Mutating a minibinder against DnaJ

The target is the molecular chaperone DnaJ from Actinomycetes.

Target sequence: MRYTTRPLSDRTWFNTSRRSRSQFTSTWADTLTLLEREIEHLKGRELVIEVDVREQDIRLDGMLRASAVASDPAVVLAMESKHGPLLYRCDRYNALPYRRSTERGEVAPKVWMHNVRAIALTLEALRAVDRYGATETGQQYAGFKALPAGRAIPASHMTSDEAWSIIGSYQLEPVAKFRAEACTDEVRAAYRRARAAAHPDRHRGDRTLWDQVEQAAAVLGVAR

Starting binder: DETVIINLNFEGFEFSHPVTKESLRILIRMMKDEDVDIDDQEEVSAFFAKFLAEYFAAARERQ

Computed backbone of the complex, before any changes:
């Protein structure tokens, strides 16, 4: 992956009151390897890393001179992607760990490099949610409390309001908005998502949430 | 539309990032389980700060 270094274009976003010491021990090479992998998943191109340096600290090929010292550790990553232009800003770290990173005969670690690593790890964490959060969610969510969790409601007595509350609790938008605006196909899609989230495999074999979702779907006429 | 852009601002980060609707749904469920008010930006920020702190800690153990 190729990138270009540029001076910071905007310093108005800095939040110096929330900065802390980094605990990372990774090398710059490790950070670039991770960042390259995550950017490939975004189909990112034309990566720019903004660092608080002067134009004269940047070589004509877009790389930072080895002697460059950033005035502030804040960084910006900007790229084009399959999702349009993306922008990431981080100024979380203002100091290196007391235990130094080991560079294997390469550039000494810089604080701004750890802010780049924080961005790279954040991309990795957010990408992993689909693959690992759903499985971990099932185990962690043995204690998931859907709004009607633990309430025993006979199928013949569940109201339409209760059924909408159950199915809607698994949706991205407020239940009232979803109920007012959803078409039949959207309600069926919501039901399928609710079944996946309430599945006993995600709840240590507990069927309570599963049974409530099935009952709600029957009330709403979308069970199949 | 499978992908939406989320705007996050927490602990020295500010960015817009594409997530799938499935990932967003999972994140919202995680926040609701922790009794986070998803309309309160301070509570959402605290959730993400905790989430990433745990992730970064796990990443350090791989180093």
């Amino acid at each position: 992956m190729r990138y270009t270094t540029r001076p910071l274009s905007d310093r108005t976003w800095f939040n110096t009151s929330r900065r802390s010491r980094s605990q990372f021990t990774s090398t710059w090479a490790d950070t670039l390897t991770l960042l390259e992998r995550e950017i490939e998943h975004l189909k990112g191109r034309e990566l720019v890393i903004e660092v608080d340096v002067r134009e004269q600290d940047i070589r004509l090929d877009g790389m930072l001179r080895a002697s460059a010292v950033a005035s502030d550790p804040a960084v910006v990553l900007a790229m084009e992607s399959k999702h349009g232009p993306l922008l990431y800003r981080c100024d979380r770290y203002n100091a290196l760990p007391y235990r130094r990173s080991t560079e294997r005969g390469e550039v000494a670690p810089k604080v701004w490099m750890h802010n780049v690593r924080a961005i790279a790890l954040t991309l990795e964490a957010l990408r992993a949610v689909d693959r690992y959060g759903a499985t971990e969610t099932g185990q962690q969510y043995a204690g998931f409390k859907a709004l009607p969790a633990g309430r025993a409601i006979p199928a013949s007595h569940m109201t339409s309001d209760e059924a909408w509350s159950i199915i809607g609790s698994y949706q991205l938008e407020p239940v009232a908005k979803f109920r007012a605006e959803a078409c039949t196909d959207e309600v069926r899609a919501a039901y399928r998502r609710a079944r996946a989230a309430a599945h006993p495999d995600r709840h240590r074999g507990d069927r309570t949430l599963w049974d409530q979702v099935e009952q709600a779907a029957a009330v709403l006429g979308v069970a199949r | 539309d499978e992908t939406v852009i989320i705007n996050l601002n927490f602990e020295g980060f500010e960015f817009s990032h594409p997530v799938t609707k499935e990932s967003l749904r999972i994140l919202i469920r995680m926040m609701k389980d922790e009794d986070v008010d998803i309309d309160d930006q301070e509570e959402v920020s605290a959730f993400f700060a905790k989430f990433l702190a745990e992730y970064f800690a796990a990443a350090r153990e791989r180093q």

All structures and binding outcomes described here are computed predictions, and none has been measured.

Trial 1. Problem: Binder Glu11 sits in a loop and forms a salt bridge with target Arg92. What does shortening it, Glu11 to Asp, do? Solution: The mutation is expected to enhance affinity. Asp11 keeps the bridge, the binder shifts, and its Glu14 settles against target Arg89, perhaps because the shorter acid draws the loop closer. This design becomes the template, the running best on which further mutations are made.

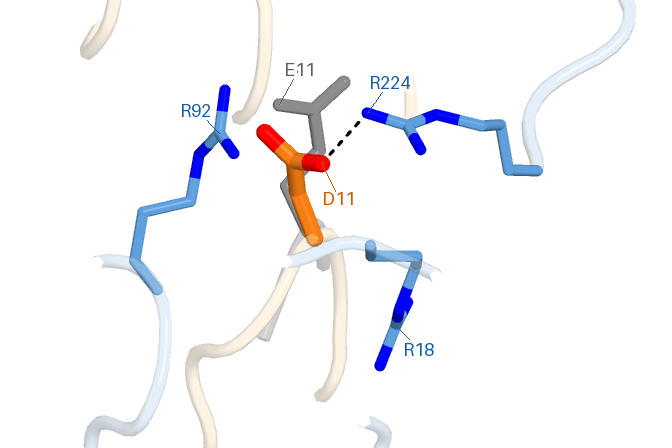
Glu11 to Asp near target Arg18 and Arg92, with the old side chain gray, the new one orange and target residues blue. Only one of the repeated predictions is pictured each time, with dashes for its possible hydrogen bonds; the discussion ignores those that don't recur across predictions.

Trial 2. Problem: In the binder's first helix, Arg29 grazes target Gly133 and Glu136. In its second, Tyr55 lies against target Glu124 and Ala125 and hydrogen-bonds to Glu124. What follows from Arg29 to Phe with Tyr55 to Glu? Solution: The variant is predicted to bind far worse. No reliable bound arrangement emerges, so contacts cannot explain the result, though repulsion between the new acid and target Glu124 is plausible.

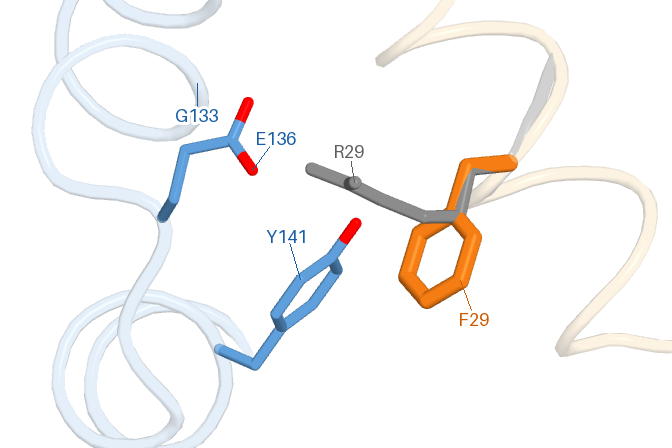
Arg29 to Phe, overlaid on the earlier pose near target Gly133, Glu136 and Tyr141.

Trial 3. Problem: Phe13, on the binder's second strand, rests against target Cys90 and Ala118. How does Phe13 to Ile, an exchange of hydrophobic side chains, fare? Solution: It is expected to reduce affinity. Ile13 only brushes target Arg89, Cys90, Ala118 and Thr122, suggesting that a smaller, branched side chain cannot fill the ring's space.

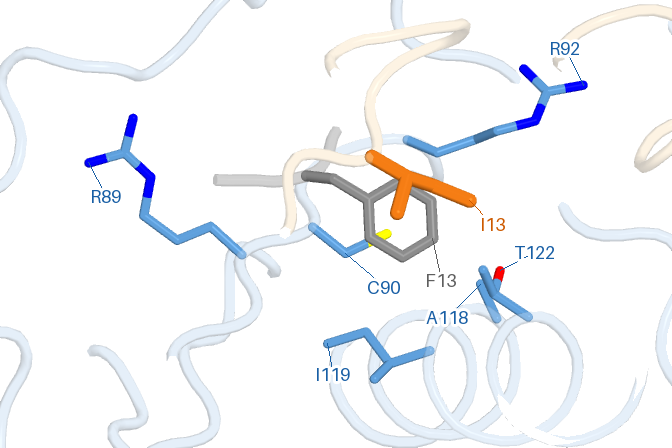
Phe13 to Ile among target Cys90, Ala118 and Thr122.

Trial 4. Problem: Binder Ser23, in the first helix, hydrogen-bonds to target Asp130, while binder Arg60, in the second, touches target Gln23. What happens with Ser23 to Thr and Arg60 to Ala? Solution: This design is predicted to bind better and becomes the template. Thr23 keeps the hydrogen bond and also meets target Val129, probably through its added methyl group, while Ala60 still touches target Gln23. In the shifted pose, binder Ile6, Asn7 and Phe13 reach target Phe144, Leu147 and Ile119 respectively, although binder Arg62 loses its salt bridge to target Glu124. Neither mutation can be credited alone.

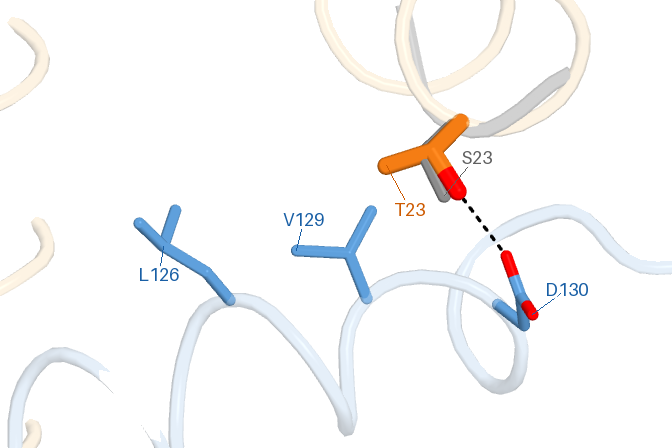
Ser23 to Thr beside target Leu126, Val129 and Asp130.

Trial 5. Problem: Binder Tyr55 now lies across target Leu121, Glu124 and Ala125, still hydrogen-bonded to Glu124. A helical turn away, binder Ala59 touches target Leu121. What do Tyr55 to Glu and Ala59 to Leu do together? Solution: They are expected to reduce affinity sharply. Leu59 stays on target Leu121, but Glu55 keeps only Ala125 of its former partners and hydrogen-bonds to target Tyr132. Trading a broad ring for a charge near target Glu124 may be the cost, as in trial 2, though neither trial isolates it.

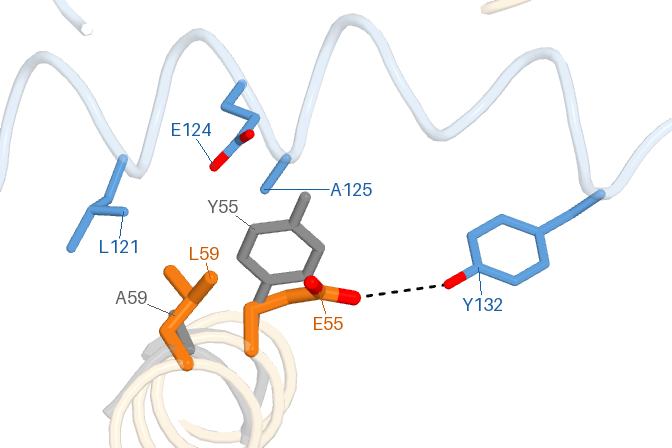
Tyr55 to Glu and Ala59 to Leu near target Leu121, Glu124, Ala125 and Tyr132.

Trial 6. Problem: Binder Phe13 nestles among target Cys90, Arg92, Ala118 and Ile119, while binder Arg29 skims target Tyr132 through Thr135. Where do Phe13 to Val and Arg29 to Phe lead? Solution: The result is predicted to bind much worse. Phe29 finds target Phe144 and Lys145, but Val13 makes only faint contact, and binder Ile6 and Leu24 leave target Phe144. Underfilling position 13 probably contributes, although Phe29 may share the blame.

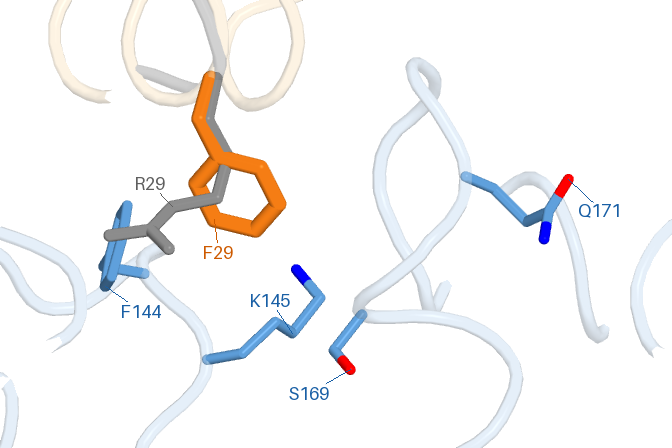
Arg29 to Phe with target Phe144 and Lys145.

Trial 7. Problem: Binder Phe13 reaches target Arg92 and Ile119 in this template, as well as Cys90 and Ala118. How does Phe13 to Ile fare in this setting? Solution: Again it is expected to reduce affinity. Ile13 sits loosely in the site, and binder Asn7 and Met31 lose target Leu147 and Phe144 respectively. The same answer in two templates suggests that this site needs the ring's size and shape.

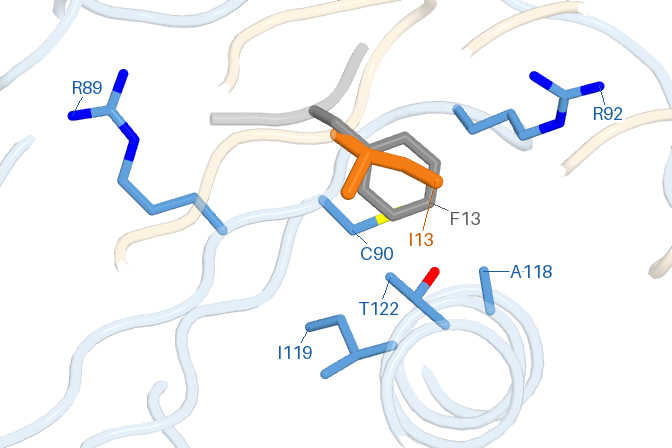
Phe13 to Ile amid target Cys90, Arg92, Ala118 and Ile119.

Trial 8. Problem: Ile5, on the binder's first strand, lightly touches target Leu147 and Pro148. Phe51, in its second helix, rests on target Ala125. What comes of Ile5 to Leu with Phe51 to Tyr? Solution: Predicted affinity is about the same, and the template stays. Tyr51 adds a hydrogen bond to the backbone of target Ala125 and contact with Val129, while Leu5 grazes target Leu86. Losses elsewhere, including the bridge from binder Asp11 to target Arg92, may offset those gains.

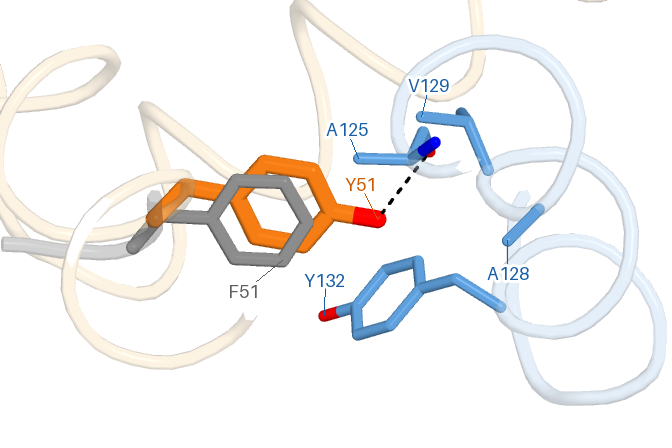
Phe51 to Tyr beside target Ala125, Ala128 and Val129.

Trial 9. Problem: Met30, in the binder's first helix, leans on target Tyr132. What is the effect of Met30 to His, which brings in a polar ring? Solution: The variant is predicted to bind about as well as the template and is not kept. His30 has no lasting target contact, and binder Asp11 loses its salt bridge, so both interactions may contribute little.

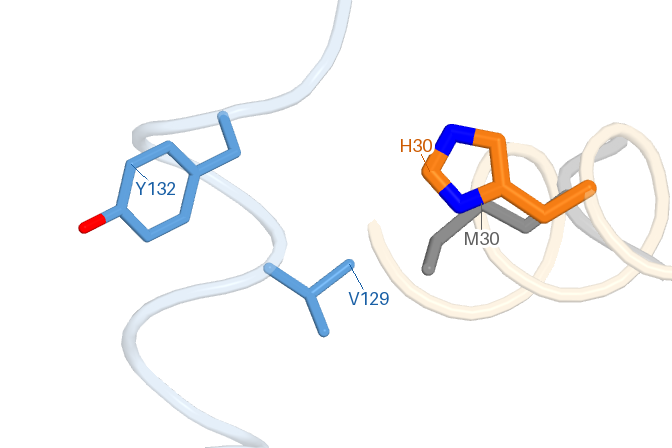
Met30 to His near target Val129 and Tyr132.

Trial 10. Problem: Gly12, in a binder loop, shares a backbone hydrogen bond with target Asp91. What does adding a charged side chain, Gly12 to Glu, do? Solution: Reduced affinity is expected. Glu12 forms a salt bridge with target Arg92, but the backbone bond disappears, and binder Asp11 gives up that same arginine and touches target Arg18. The new bridge seems merely to replace an old one, while the loop may need glycine's flexibility.

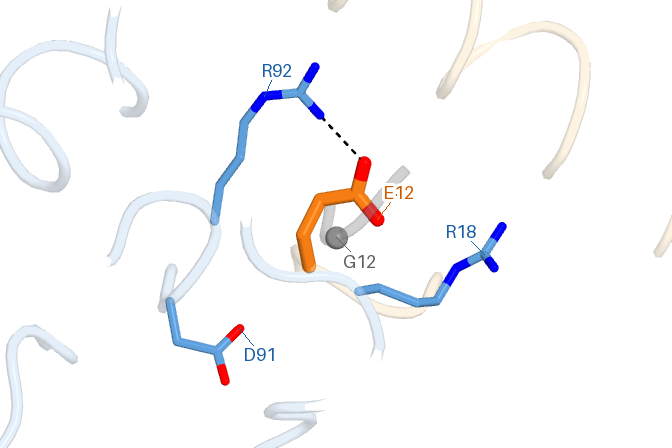
Gly12 to Glu with target Arg18, Asp91 and Arg92.

Trial 11. Problem: Leu8, on the binder's first strand, only just reaches target Leu147. How does the larger side chain of Leu8 to Trp affect binding? Solution: The design is predicted to bind worse. Trp8 gains contact with target Leu126, while binder Asn7 loses target Leu147. That exchange does not clearly explain the outcome.

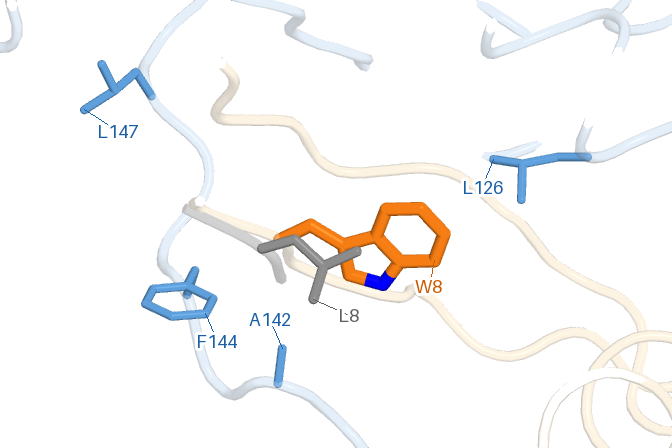
Leu8 to Trp among target Leu126, Phe144 and Leu147.

Trial 12. Problem: Pro18, on the binder's second strand, fits against target Leu42, His83 and Leu86. What should we expect of Pro18 to Trp? Solution: A large reduction in affinity is predicted. Trp18 retains target His83 and Leu86 and hydrogen-bonds to the backbone of Pro85, but loses Leu42. Binder Ile6, Asn7 and Leu24 also slip off the target loop bearing Phe144 and Leu147. Proline's compact, rigid ring probably helps seat the strand.

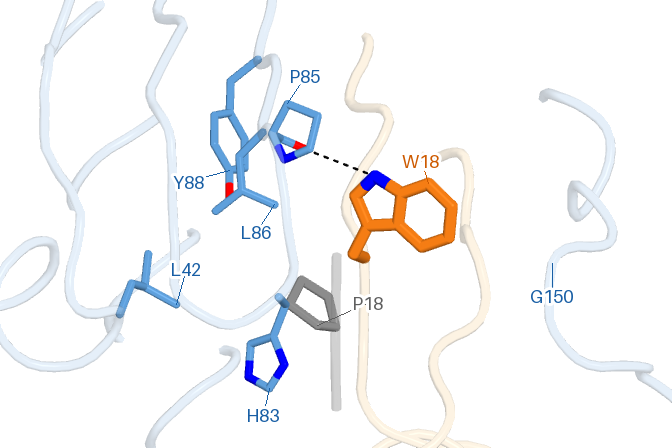
Pro18 to Trp beside target Leu42, His83, Pro85 and Leu86.

Trial 13. Problem: On the binder's first strand, Ile5 brushes target Leu147 and Pro148, and Leu8 brushes the same leucine. What happens with Ile5 to Ala and Leu8 to Gln? Solution: The pair is expected to reduce affinity. Neither new residue holds a target contact, and binder Ile6, Asp11 and Phe15 each lose an interaction. The original hydrophobic side chains may support the binder's own fold, though their roles are not separated here.

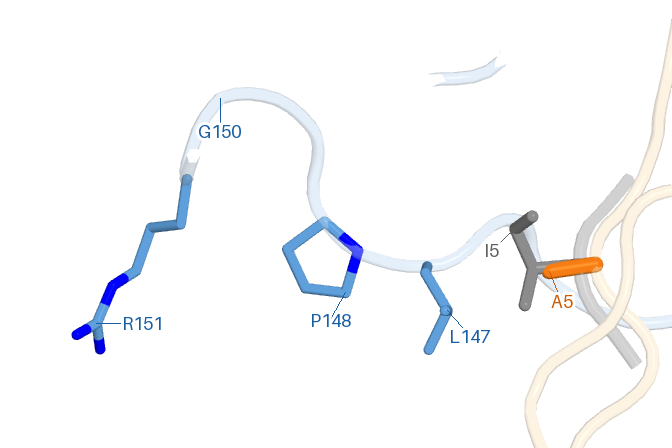
Ile5 to Ala near target Leu147 and Pro148.

Trial 14. Problem: Phe15, on the binder's second strand, contacts target Tyr88, Thr122 and Leu126, and binder Arg29 skirts target Tyr132 through Thr135. How do Phe15 to Trp and Arg29 to Asn fare? Solution: This variant is predicted to bind worse. Trp15 keeps the same partners, Asn29 has no stable one, and binder Asp11 and Phe13 lose their hold on target Arg92. The larger ring may disturb its neighbours, but Asn29 could also matter.

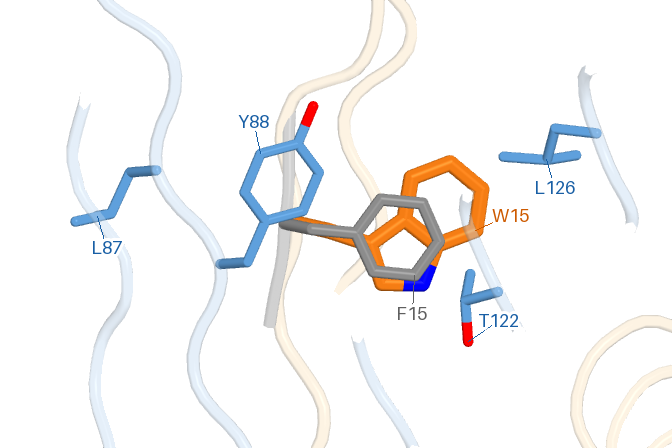
Phe15 to Trp against target Tyr88, Thr122 and Leu126.

Trial 15. Problem: His17, on the binder's second strand, lies among target Leu42, Tyr88 and Leu126 and hydrogen-bonds to the tyrosine. What does His17 to Val do in these largely hydrophobic surroundings? Solution: It is expected to reduce affinity greatly. Val17 retains only target Leu126, and the pose shifts. Histidine apparently supplies both reach and a polar partner for target Tyr88, and valine offers neither.

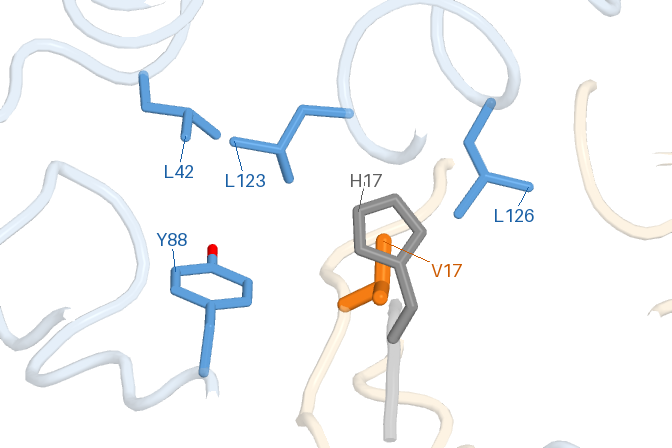
His17 to Val among target Leu42, Tyr88 and Leu126.

Trial 16. Problem: Leu52, in the binder's second helix, sits against target Thr122. What follows from Leu52 to Lys? Solution: The design is predicted to bind far worse. The complex cannot be placed with confidence, so no new contacts can be read. One possible reason is the cost of burying a charge where leucine sat.

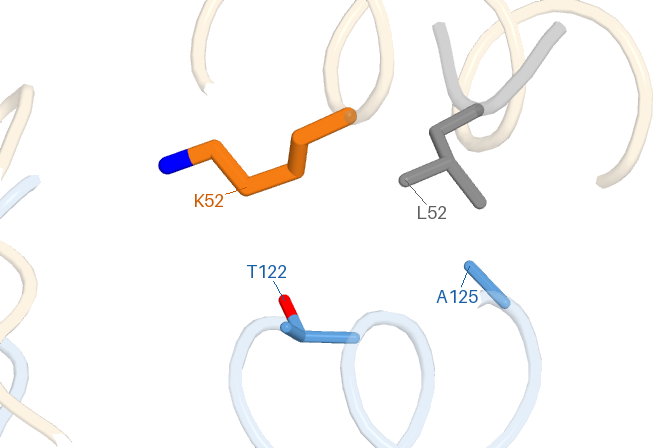
Leu52 to Lys near target Thr122 and Ala125.

Trial 17. Problem: Binder Pro18 meets target Leu42, His83 and Leu86, while Leu27, in the binder's first helix, meets target Val129. What comes of Pro18 to Leu with Leu27 to Phe? Solution: Much worse binding is predicted. Phe27 spans target Leu126 and Val129, but Leu18 has no steady partner. As in trial 12, removing proline may unseat the strand, although the two mutations cannot be judged separately.

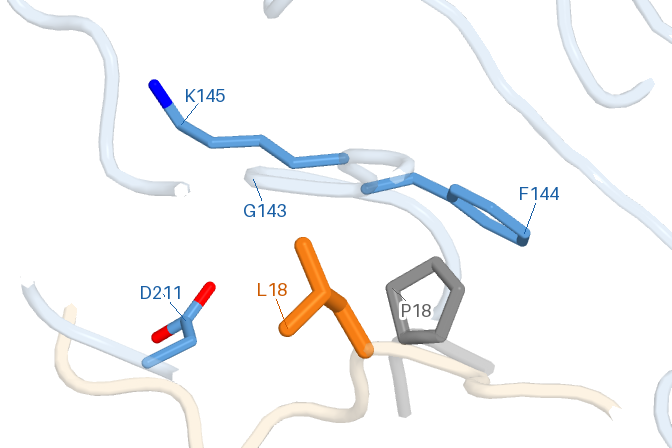
Pro18 to Leu, shown with target Gly143, Phe144 and Lys145.

Trial 18. Problem: Phe56, in the binder's second helix, touches target Phe24, Arg92, Ala118 and Leu121. What is the effect of Phe56 to Ala? Solution: The mutation is expected to reduce affinity steeply. Ala56 scarcely reaches target Phe24 and Leu121, and binder Ile6, Asn7 and Phe13 lose contacts as the pose moves. A methyl group probably leaves a gap where the ring joined several parts of the target surface.

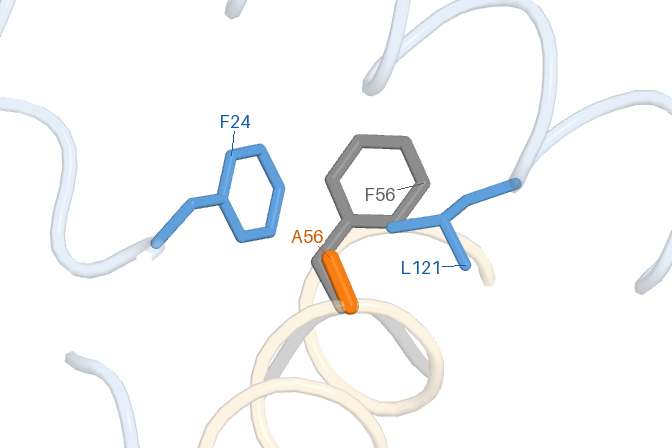
Phe56 to Ala beside target Phe24 and Leu121.

The best design overall is the template from trial 4, carrying Glu11 to Asp, Ser23 to Thr and Arg60 to Ala. It is predicted to bind far better than the starting binder, with a confidently modelled interface.

Final binder: DETVIINLNFDGFEFSHPVTKETLRILIRMMKDEDVDIDDQEEVSAFFAKFLAEYFAAAAERQ

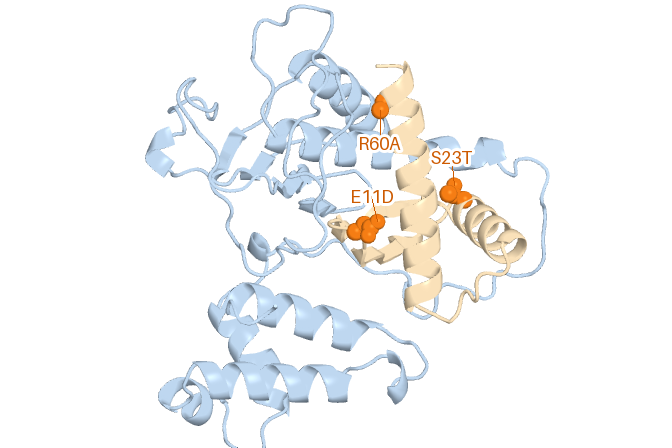
The final complex, with the target pale blue, the binder pale orange and the changed side chains of Asp11, Thr23 and Ala60 as orange spheres.

What, then, does this target want from a binder? The predictions favor a loop and strand in which binder Gly12 and Glu14 make backbone hydrogen bonds to target Asp91 and Arg89, with a short acid at binder position 11 near target Arg92. Along that strand they favor phenylalanine at 13 and probably 15, histidine at 17 to bond with target Tyr88, and proline at 18.

In the binder's helices, the predictions favor hydrophobic Leu52 and aromatic Phe56, and probably Tyr55, covering the target helix from Ala118 to Ala125. A small hydroxyl-bearing residue at binder position 23 suits target Val129 and Asp130, though threonine's predicted benefit appears only alongside Ala60. Binder positions 30 and 51 seem more tolerant.

The predictions disfavor shrinking binder residues 13, 17 or 56, replacing Gly12 or Pro18, putting tryptophan at 8, and placing lysine at 52 or, probably, an acid at 55. In these models, a new contact does not make up for losing one of the central ones.